Student: The target is the bacterial ribosome hibernation promoting factor, with this sequence: MKLRIQSINFDATEKLEQHISKKASKLEKFFDEIMNVEVYLKVVKPETAANKQAEIKVSIPNVEFFASKTCDTFEEAADLSLEAIDKQIRKHKEKQAKK

The starting design is a 94-residue minibinder: GEEEYYEEEEGEESEEEARRLRKIAISFLRFIIYFSDDDDEEEAEEVFRWVKRELEGMSARQLRRLLRLLFRPEFGKNAHEKIERFIMEAAAER

Folding the sequences together gives this model.
């Protein structure tokens, strides 16, 4: 699995990057066909609360899955985005199994 | 169909259908339990064993209801409480 984390106009802490790396690795344990995880972090509307956005794209052979969540923290946003991607992968695999 | 997962006709209550749905539910619940856990593998495994045991007693209808709950877009908040509540309610129906 290749993991890329890009922070937009801010410097992500090492702890934040470690959290995201750990959670992405947990997802890979359940789907070993994951090839790439791309994470884009940015603060949206700086004057507002709950403005930490995590956009995540996960690639498996021939298919990409995408989720975007905006929360109080980047950790929560990333967690929810990965959870949404897990559901998308499971729905995709169920559709293939119903052939 | 293709539009809604587990919207197959309600009323199929075969053991074969229950086994199929149980496998899907176990896989999804394993993810939920281990993904949200903060690396206390022993506690997560204990919770997962309890969940597996309770799912063995569920009918296909109960398993469909569980899967519909798990796939809701807003499920992640308070997931463990929702799972526990569902399992306890299902056990009470027996």
């Amino acid at each position: 699995m290749k993991l890329r984390i890009q922070s937009i106009n801010f410097d992500a802490t090492e702890k934040l990057e470690q959290h995201i790396s750990k959670k992405a690795s947990k997802l890979e344990k359940f789907f070993d066909e994951i090839m790439n995880v791309e994470v884009y972090l940015k603060v949206v509307k700086p004057e507002t609360a709950a403005n930490k956005q995590a956009e995540i794209k996960v690639s498996i052979p021939n298919v990409e899955f995408f989720a975007s969540k905006t929360c109080d923290t980047f950790e929560e946003a990333a967690d929810l985005s990965l959870e949404a991607i897990d559901k998308q992968i499971r729905k995709h695999k169920e559709k293939q199994a119903k052939k | 169909g293709e539009e809604e997962y587990y919207e197959e006709e309600e009323g199929e209550e075969s053991e074969e259908e229950a086994r199929r749905l149980r496998k899907i539910a176990i896989s999804f619940l394993r993810f939920i339990i281990y993904f949200s856990d903060d690396d206390d593998e022993e506690e997560a495994e204990e919770v997962f064993r309890w969940v597996k045991r309770e799912l063995e007693g569920m009918s296909a209808r109960q398993l469909r209801r569980l899967l519909r709950l798990l796939f809701r877009p807003e499920f992640g908040k308070n997931a463990h409480e929702k799972i526990e509540r569902f399992i306890m309610e299902a056990a009470a129906e027996r």

Where does it sit?

Tutor: On a lysine-rich, largely helical surface. Every structure and binding outcome here is a computed prediction, not a measurement. From the binder's first helix, Phe31 rests against target Leu27, Phe30 and Asp86, while Phe35 nestles among target Lys23, Lys26, Asp79, Leu82 and Glu83. Binder Phe28, also in that helix, and Phe71, in the third, lie along target Lys87 and Arg90. This is our first working design.

Student: How would you classify the effect of S27D, F71D and K77E on binding?

Tutor: Decreased, in the prediction. Binder Ser27 hydrogen-bonds to target Arg90 beforehand, and binder Lys77 has no steady partner. The variant cannot be placed reliably, so contacts offer no explanation, but adding acids near a basic surface is evidently not enough.

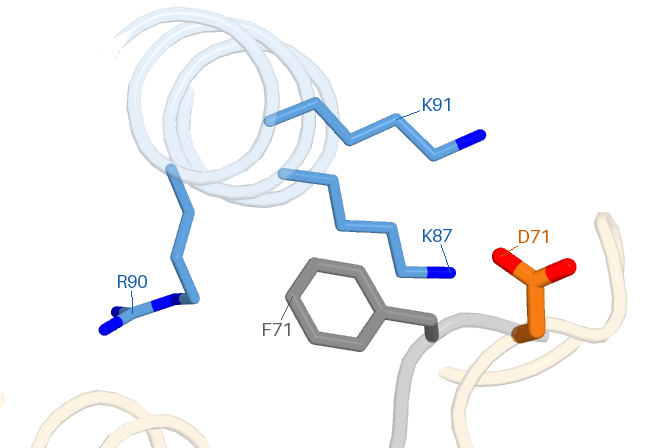
F71D, with the old side chain gray, the new one orange, and target Lys87, Arg90 and Lys91 blue. Only one of the repeated predictions is pictured each time, with dashes for its possible hydrogen bonds; the text counts only contacts that most of the models share.

Student: Can the F31W, D38N, F71L variant out-bind the working design?

Tutor: No, it is predicted to fall far short, with no dependable pose. Binder loop residue Asp38 only grazes target Lys22 originally, so reshaping the well-packed phenylalanines seems the likelier cost.

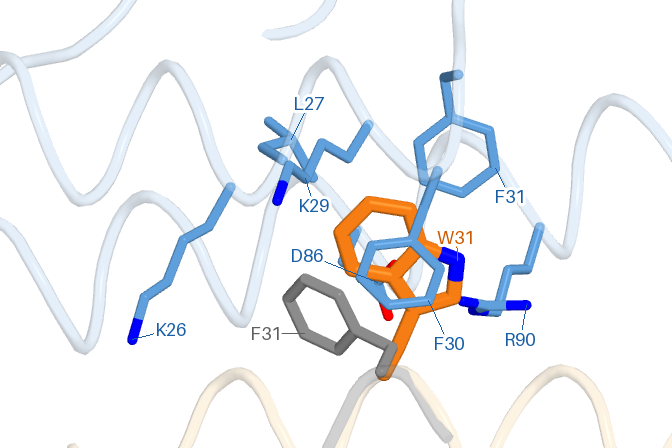
F31W, overlaid on the earlier pose, near target Leu27, Phe30 and Asp86.

Student: With D37A and F71D, is binding tightened or loosened?

Tutor: Loosened, by the look of the model. Binder Asp71 trades aromatic packing for a salt bridge to target Lys91, and binder Leu70 replaces Arg72 in bonding to target Lys87. However, backbone hydrogen bonds from binder positions 37 and 27 to target Lys26 and Arg90 disappear, perhaps outweighing that.

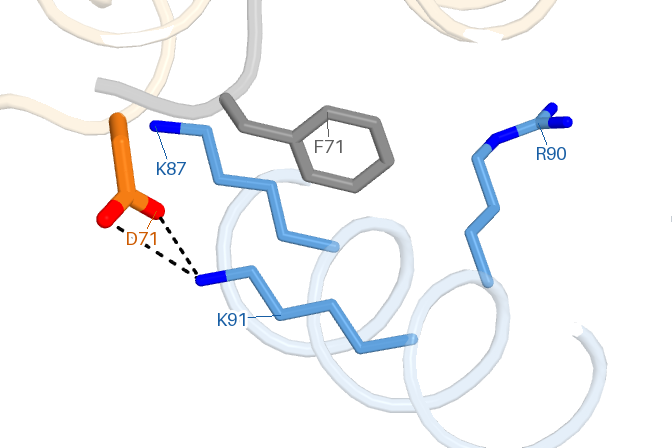
F71D beside target Lys87, Arg90 and Lys91.

Student: Do G1W, E2Q and F28V leave binding increased, decreased or unchanged?

Tutor: Decreased, as computed. The binder's new terminal residues find no lasting contact. Its Val28 still touches target Arg90 but loses Lys87, plausibly because valine covers less of those long side chains.

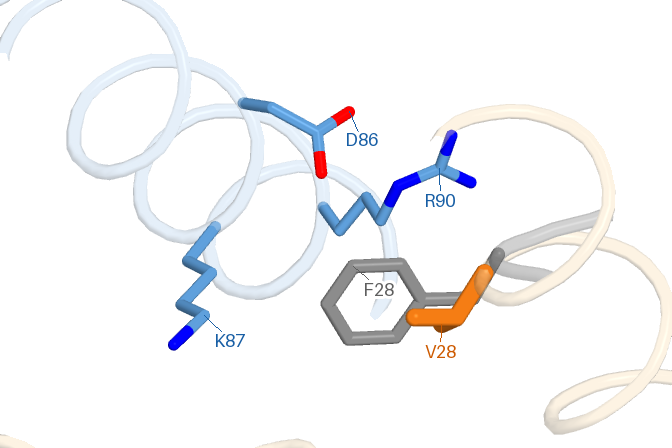
F28V beside target Asp86, Lys87 and Arg90.

Student: Can F28H with F71D beat the working design?

Tutor: No, predicted binding is weaker. Both binder rings lying along target Lys87 and Arg90 give way to polar groups. Lost nonpolar packing is a reasonable guess, but the new pose is too uncertain to tell.

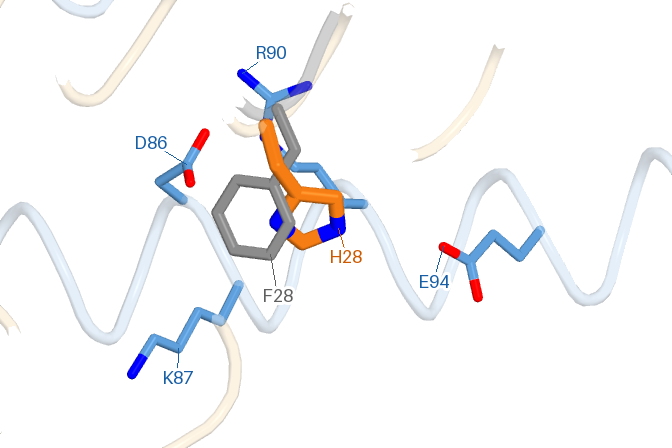
F28H near target Lys87, Arg90 and Glu94.

Student: Do F71D and P73G tighten or loosen binding?

Tutor: They tighten it greatly in the model, and this becomes the working design. Binder Asp71 pairs with target Lys91. Binder Leu70, Asp71 and Gly73 make backbone hydrogen bonds to target Lys87, which the old proline only brushes, while binder Arg72 lets go. Binder Glu74 also reaches target Lys69 and Leu80. Glycine may free the loop to settle against the target; F71D has not helped in other combinations, though P73G is untested alone.

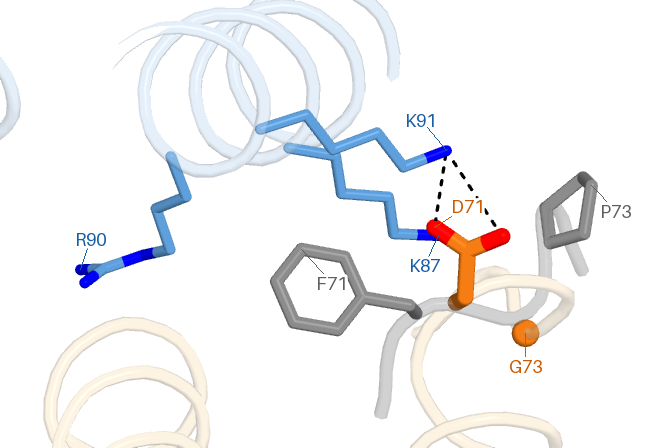
F71D and P73G beside target Lys87, Arg90 and Lys91.

Student: How would you classify binding after D38W and F75H?

Tutor: Decreased, the prediction says. In the working design's loops, Asp38 forms salt bridges with target Lys23 and Lys26, and Phe75 leans on target Glu83. Tryptophan forfeits the bridges, and histidine keeps only the backbone hydrogen bond. Binder Asp37 picks up target Lys22 and Lys23, apparently without compensating.

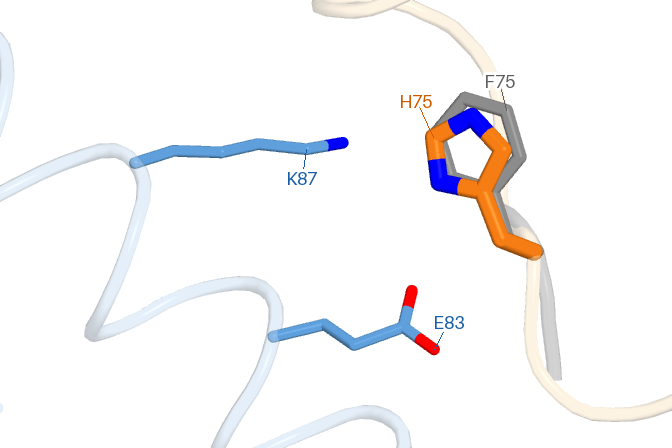
F75H beside target Glu83 and Lys87.

Student: Can the S27D, Y34F variant out-bind the working design?

Tutor: No, it is a predicted tie. Binder Asp27 loses serine's side-chain hydrogen bond to target Arg90 but retains the backbone one. Binder position 34 bonds to target Lys26 through its backbone, which may be why tyrosine's hydroxyl seems dispensable.

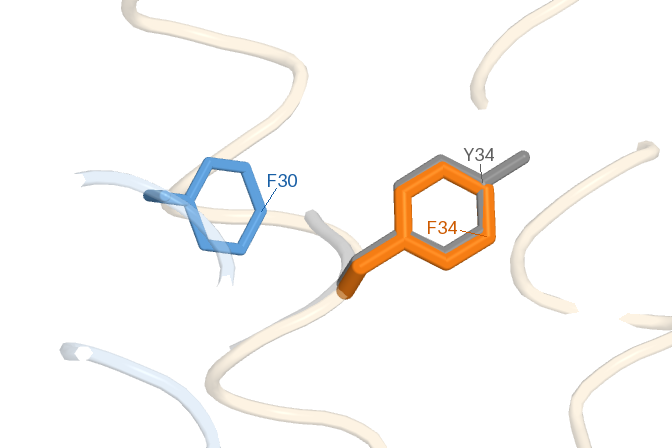
Y34F beside target Phe30.

Student: With F28M, D38N and E74Q, is binding tighter or looser?

Tutor: Seemingly neither, as modelled, so the working design stands. Binder Met28 only skims target Arg90, and binder Gln74 swaps a salt bridge to target Lys69 for a hydrogen bond. Binder Asn38 loses its bridges, but neighbouring Asp37 and Asp39 pair with target Lys26 and Lys22, possibly covering for it.

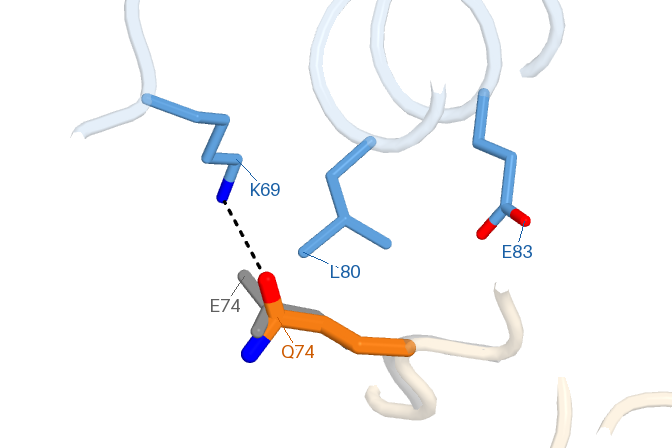
E74Q beside target Lys69, Leu80 and Glu83.

Student: What is the effect of F28R, E74Q and F75R?

Tutor: Predicted binding is sharply decreased, and the pose shifts. Binder Arg28 pairs with target Glu83, but the binder's loop leaves target Lys69, Leu80 and Glu83, and its Phe31 slips off target Leu27. Extra positive charge may suit this basic site poorly.

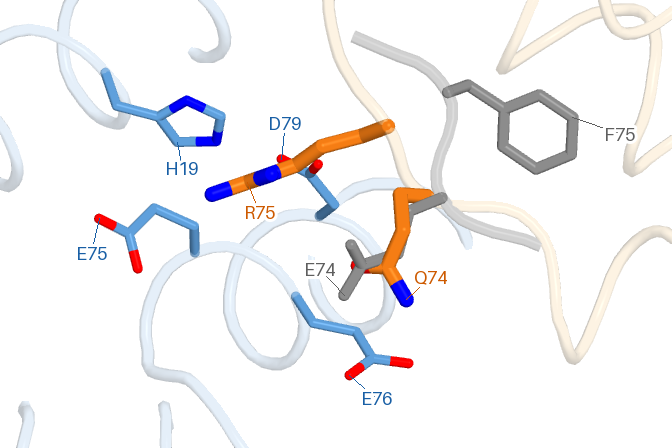
F75R and E74Q, with the old binder overlaid on the new pose, near target Glu75, Glu76 and Asp79.

Student: Can F31I with L70S outdo the working design?

Tutor: No, it is expected to bind far more weakly, and no trustworthy pose emerges. Branched isoleucine may fit target Leu27 and Phe30 less well than a flat ring, while serine could unsettle the binder's third helix near target Lys87.

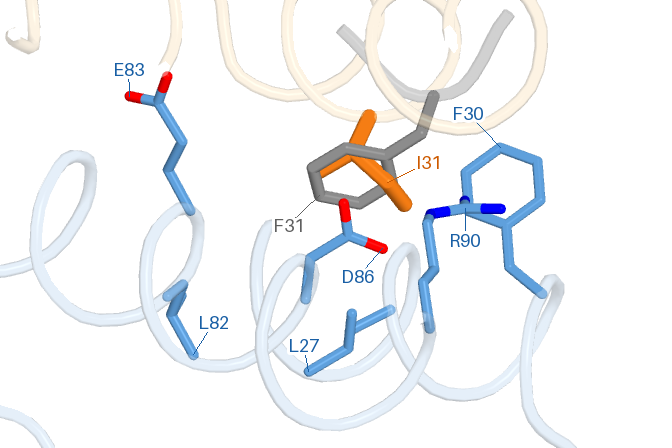
F31I among target Leu27, Phe30, Glu83 and Asp86.

Student: Is binding tightened or loosened by D38S and L70E?

Tutor: Much loosened, going by the prediction. Serine cannot make aspartate's salt bridges to target Lys23 and Lys26. Binder Leu70 meets the target through its backbone, so its side chain might instead support the fold. Without a reliable pose, that remains conjecture.

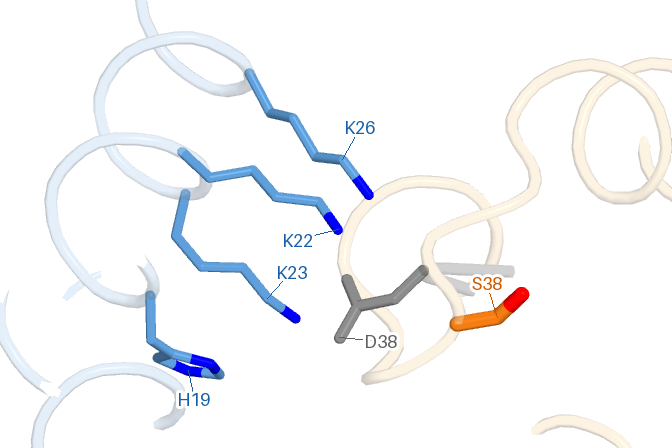
D38S near target Lys22, Lys23 and Lys26.

Student: How would you classify F31M, L70M and F75L?

Tutor: As a large decrease in computed binding, with the placement unresolved. All remain hydrophobic, but the rings facing target Leu27, Phe30 and Glu83 are gone, suggesting that shape matters beyond greasiness.

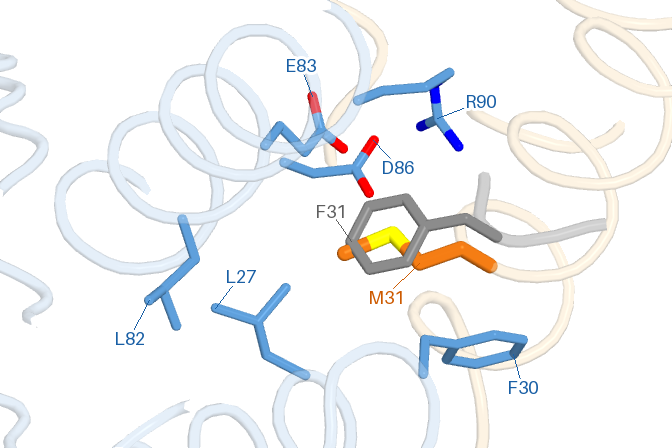
F31M among target Leu27, Phe30, Glu83 and Asp86.

Student: Can the F28Q, F31W variant out-bind the working design?

Tutor: No, it falls far short in the model. Binder Gln28 loses the packing against target Lys87 and Arg90. Binder Trp31 keeps target Leu27, Phe30 and Asp86 but misses Glu83, so the bigger ring gains no partner. Either substitution could be responsible.

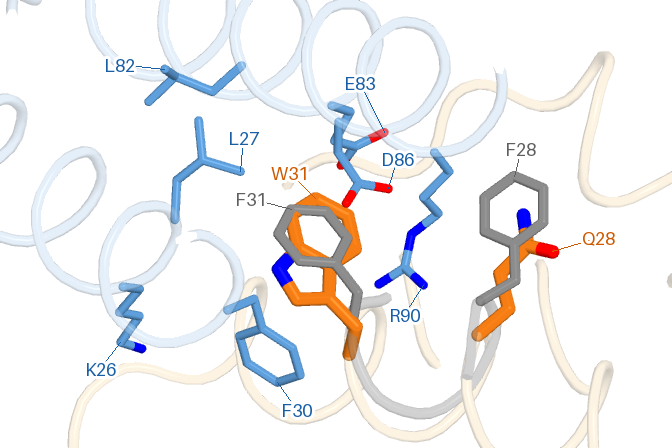
F31W and F28Q near target Leu27, Phe30, Asp86 and Arg90.

Student: With F31Y, S36A and D71E, is binding tightened or loosened?

Tutor: Greatly loosened, by the look of the prediction. Binder Glu71 preserves aspartate's contacts, and Ala36 stays marginal. Binder Tyr31 and Phe35 both lose touch with target Glu83. The added hydroxyl may be awkward to bury, though these modest changes hardly explain so large a drop.

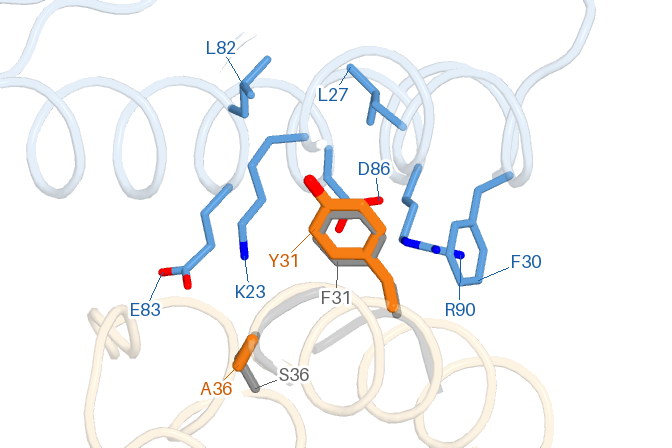
F31Y and S36A near target Lys23, Leu27, Phe30 and Glu83.

Student: Do R30K, D37S and D71Y increase binding, decrease it or leave it unchanged?

Tutor: They increase predicted binding, giving a new working design. Binder Lys30 still rests on target Phe30, and binder Ser37 keeps the backbone bond to target Lys26. Binder Tyr71 gives up the bridge to target Lys91 but lies along Lys87, whose hydrocarbon stem can suit a ring. Binder Asp39 gains target Lys22, while binder Leu70 loses its bond. No single substitution can take the credit.

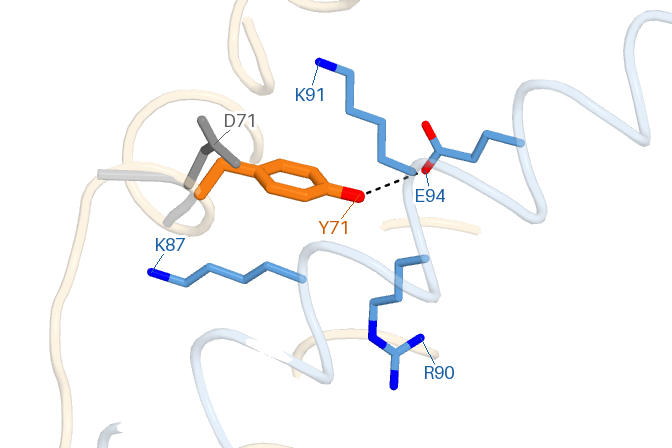
D71Y beside target Lys87, Arg90, Lys91 and Glu94.

Student: Can the G1E, S37E, D38E variant out-bind that design?

Tutor: No, the prediction is a tie. Binder Glu1 stays unengaged, and Glu37 keeps the backbone bond to target Lys26. Binder Glu38 retains the bridge to target Lys23 and adds a backbone bond to Lys22, but binder Asp39 loses its bridge there. The acids appear simply to trade partners.

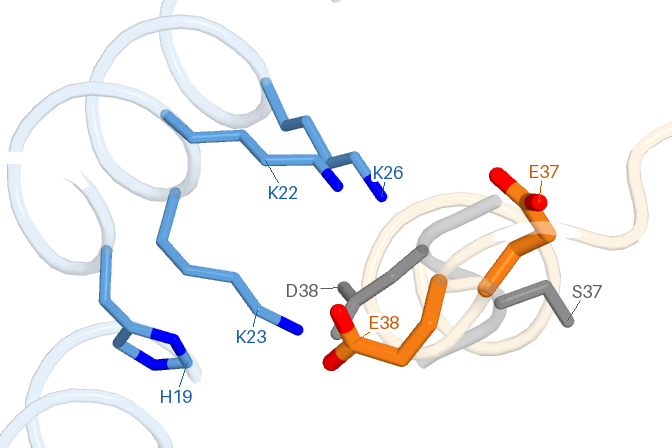
D38E and S37E near target Lys22, Lys23 and Lys26.

Student: Which design is best overall?

Tutor: The one carrying R30K, D37S, F71Y and P73G relative to the start. It has a confidently modelled interface and far better predicted binding: GEEEYYEEEEGEESEEEARRLRKIAISFLKFIIYFSSDDDEEEAEEVFRWVKRELEGMSARQLRRLLRLLYRGEFGKNAHEKIERFIMEAAAER

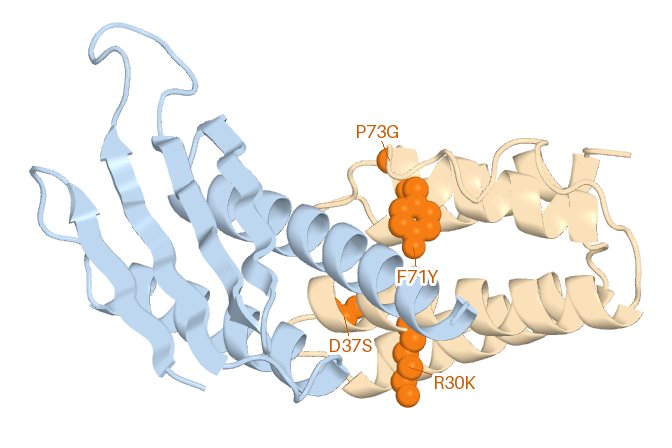
The final complex, with the target pale blue, the binder pale orange, and side chains differing from the start as orange spheres.

Student: What does this target want from a binder?

Tutor: The predictions favor aromatic packing bordered by acids. Binder Phe31 and Phe35 cover the patch around target Leu27, Phe30 and Leu82. Every variant replacing binder Phe31 fares far worse, though always alongside other substitutions; Phe35 is never varied. Binder position 28 seems to prefer a sizeable nonpolar side chain, phenylalanine or perhaps methionine.

They also favor binder Gly73, with tyrosine or aspartate at 71, bonding through the backbone to target Lys87, and binder Phe75 against target Glu83. Acids around binder positions 38, 39 and 74 complement target Lys23, Lys22 and Lys69, with some freedom in placement. Avoid replacing the binder's Phe31, Leu70 or Phe75, making its position 28 small or polar, or assuming that an added salt bridge guarantees a gain.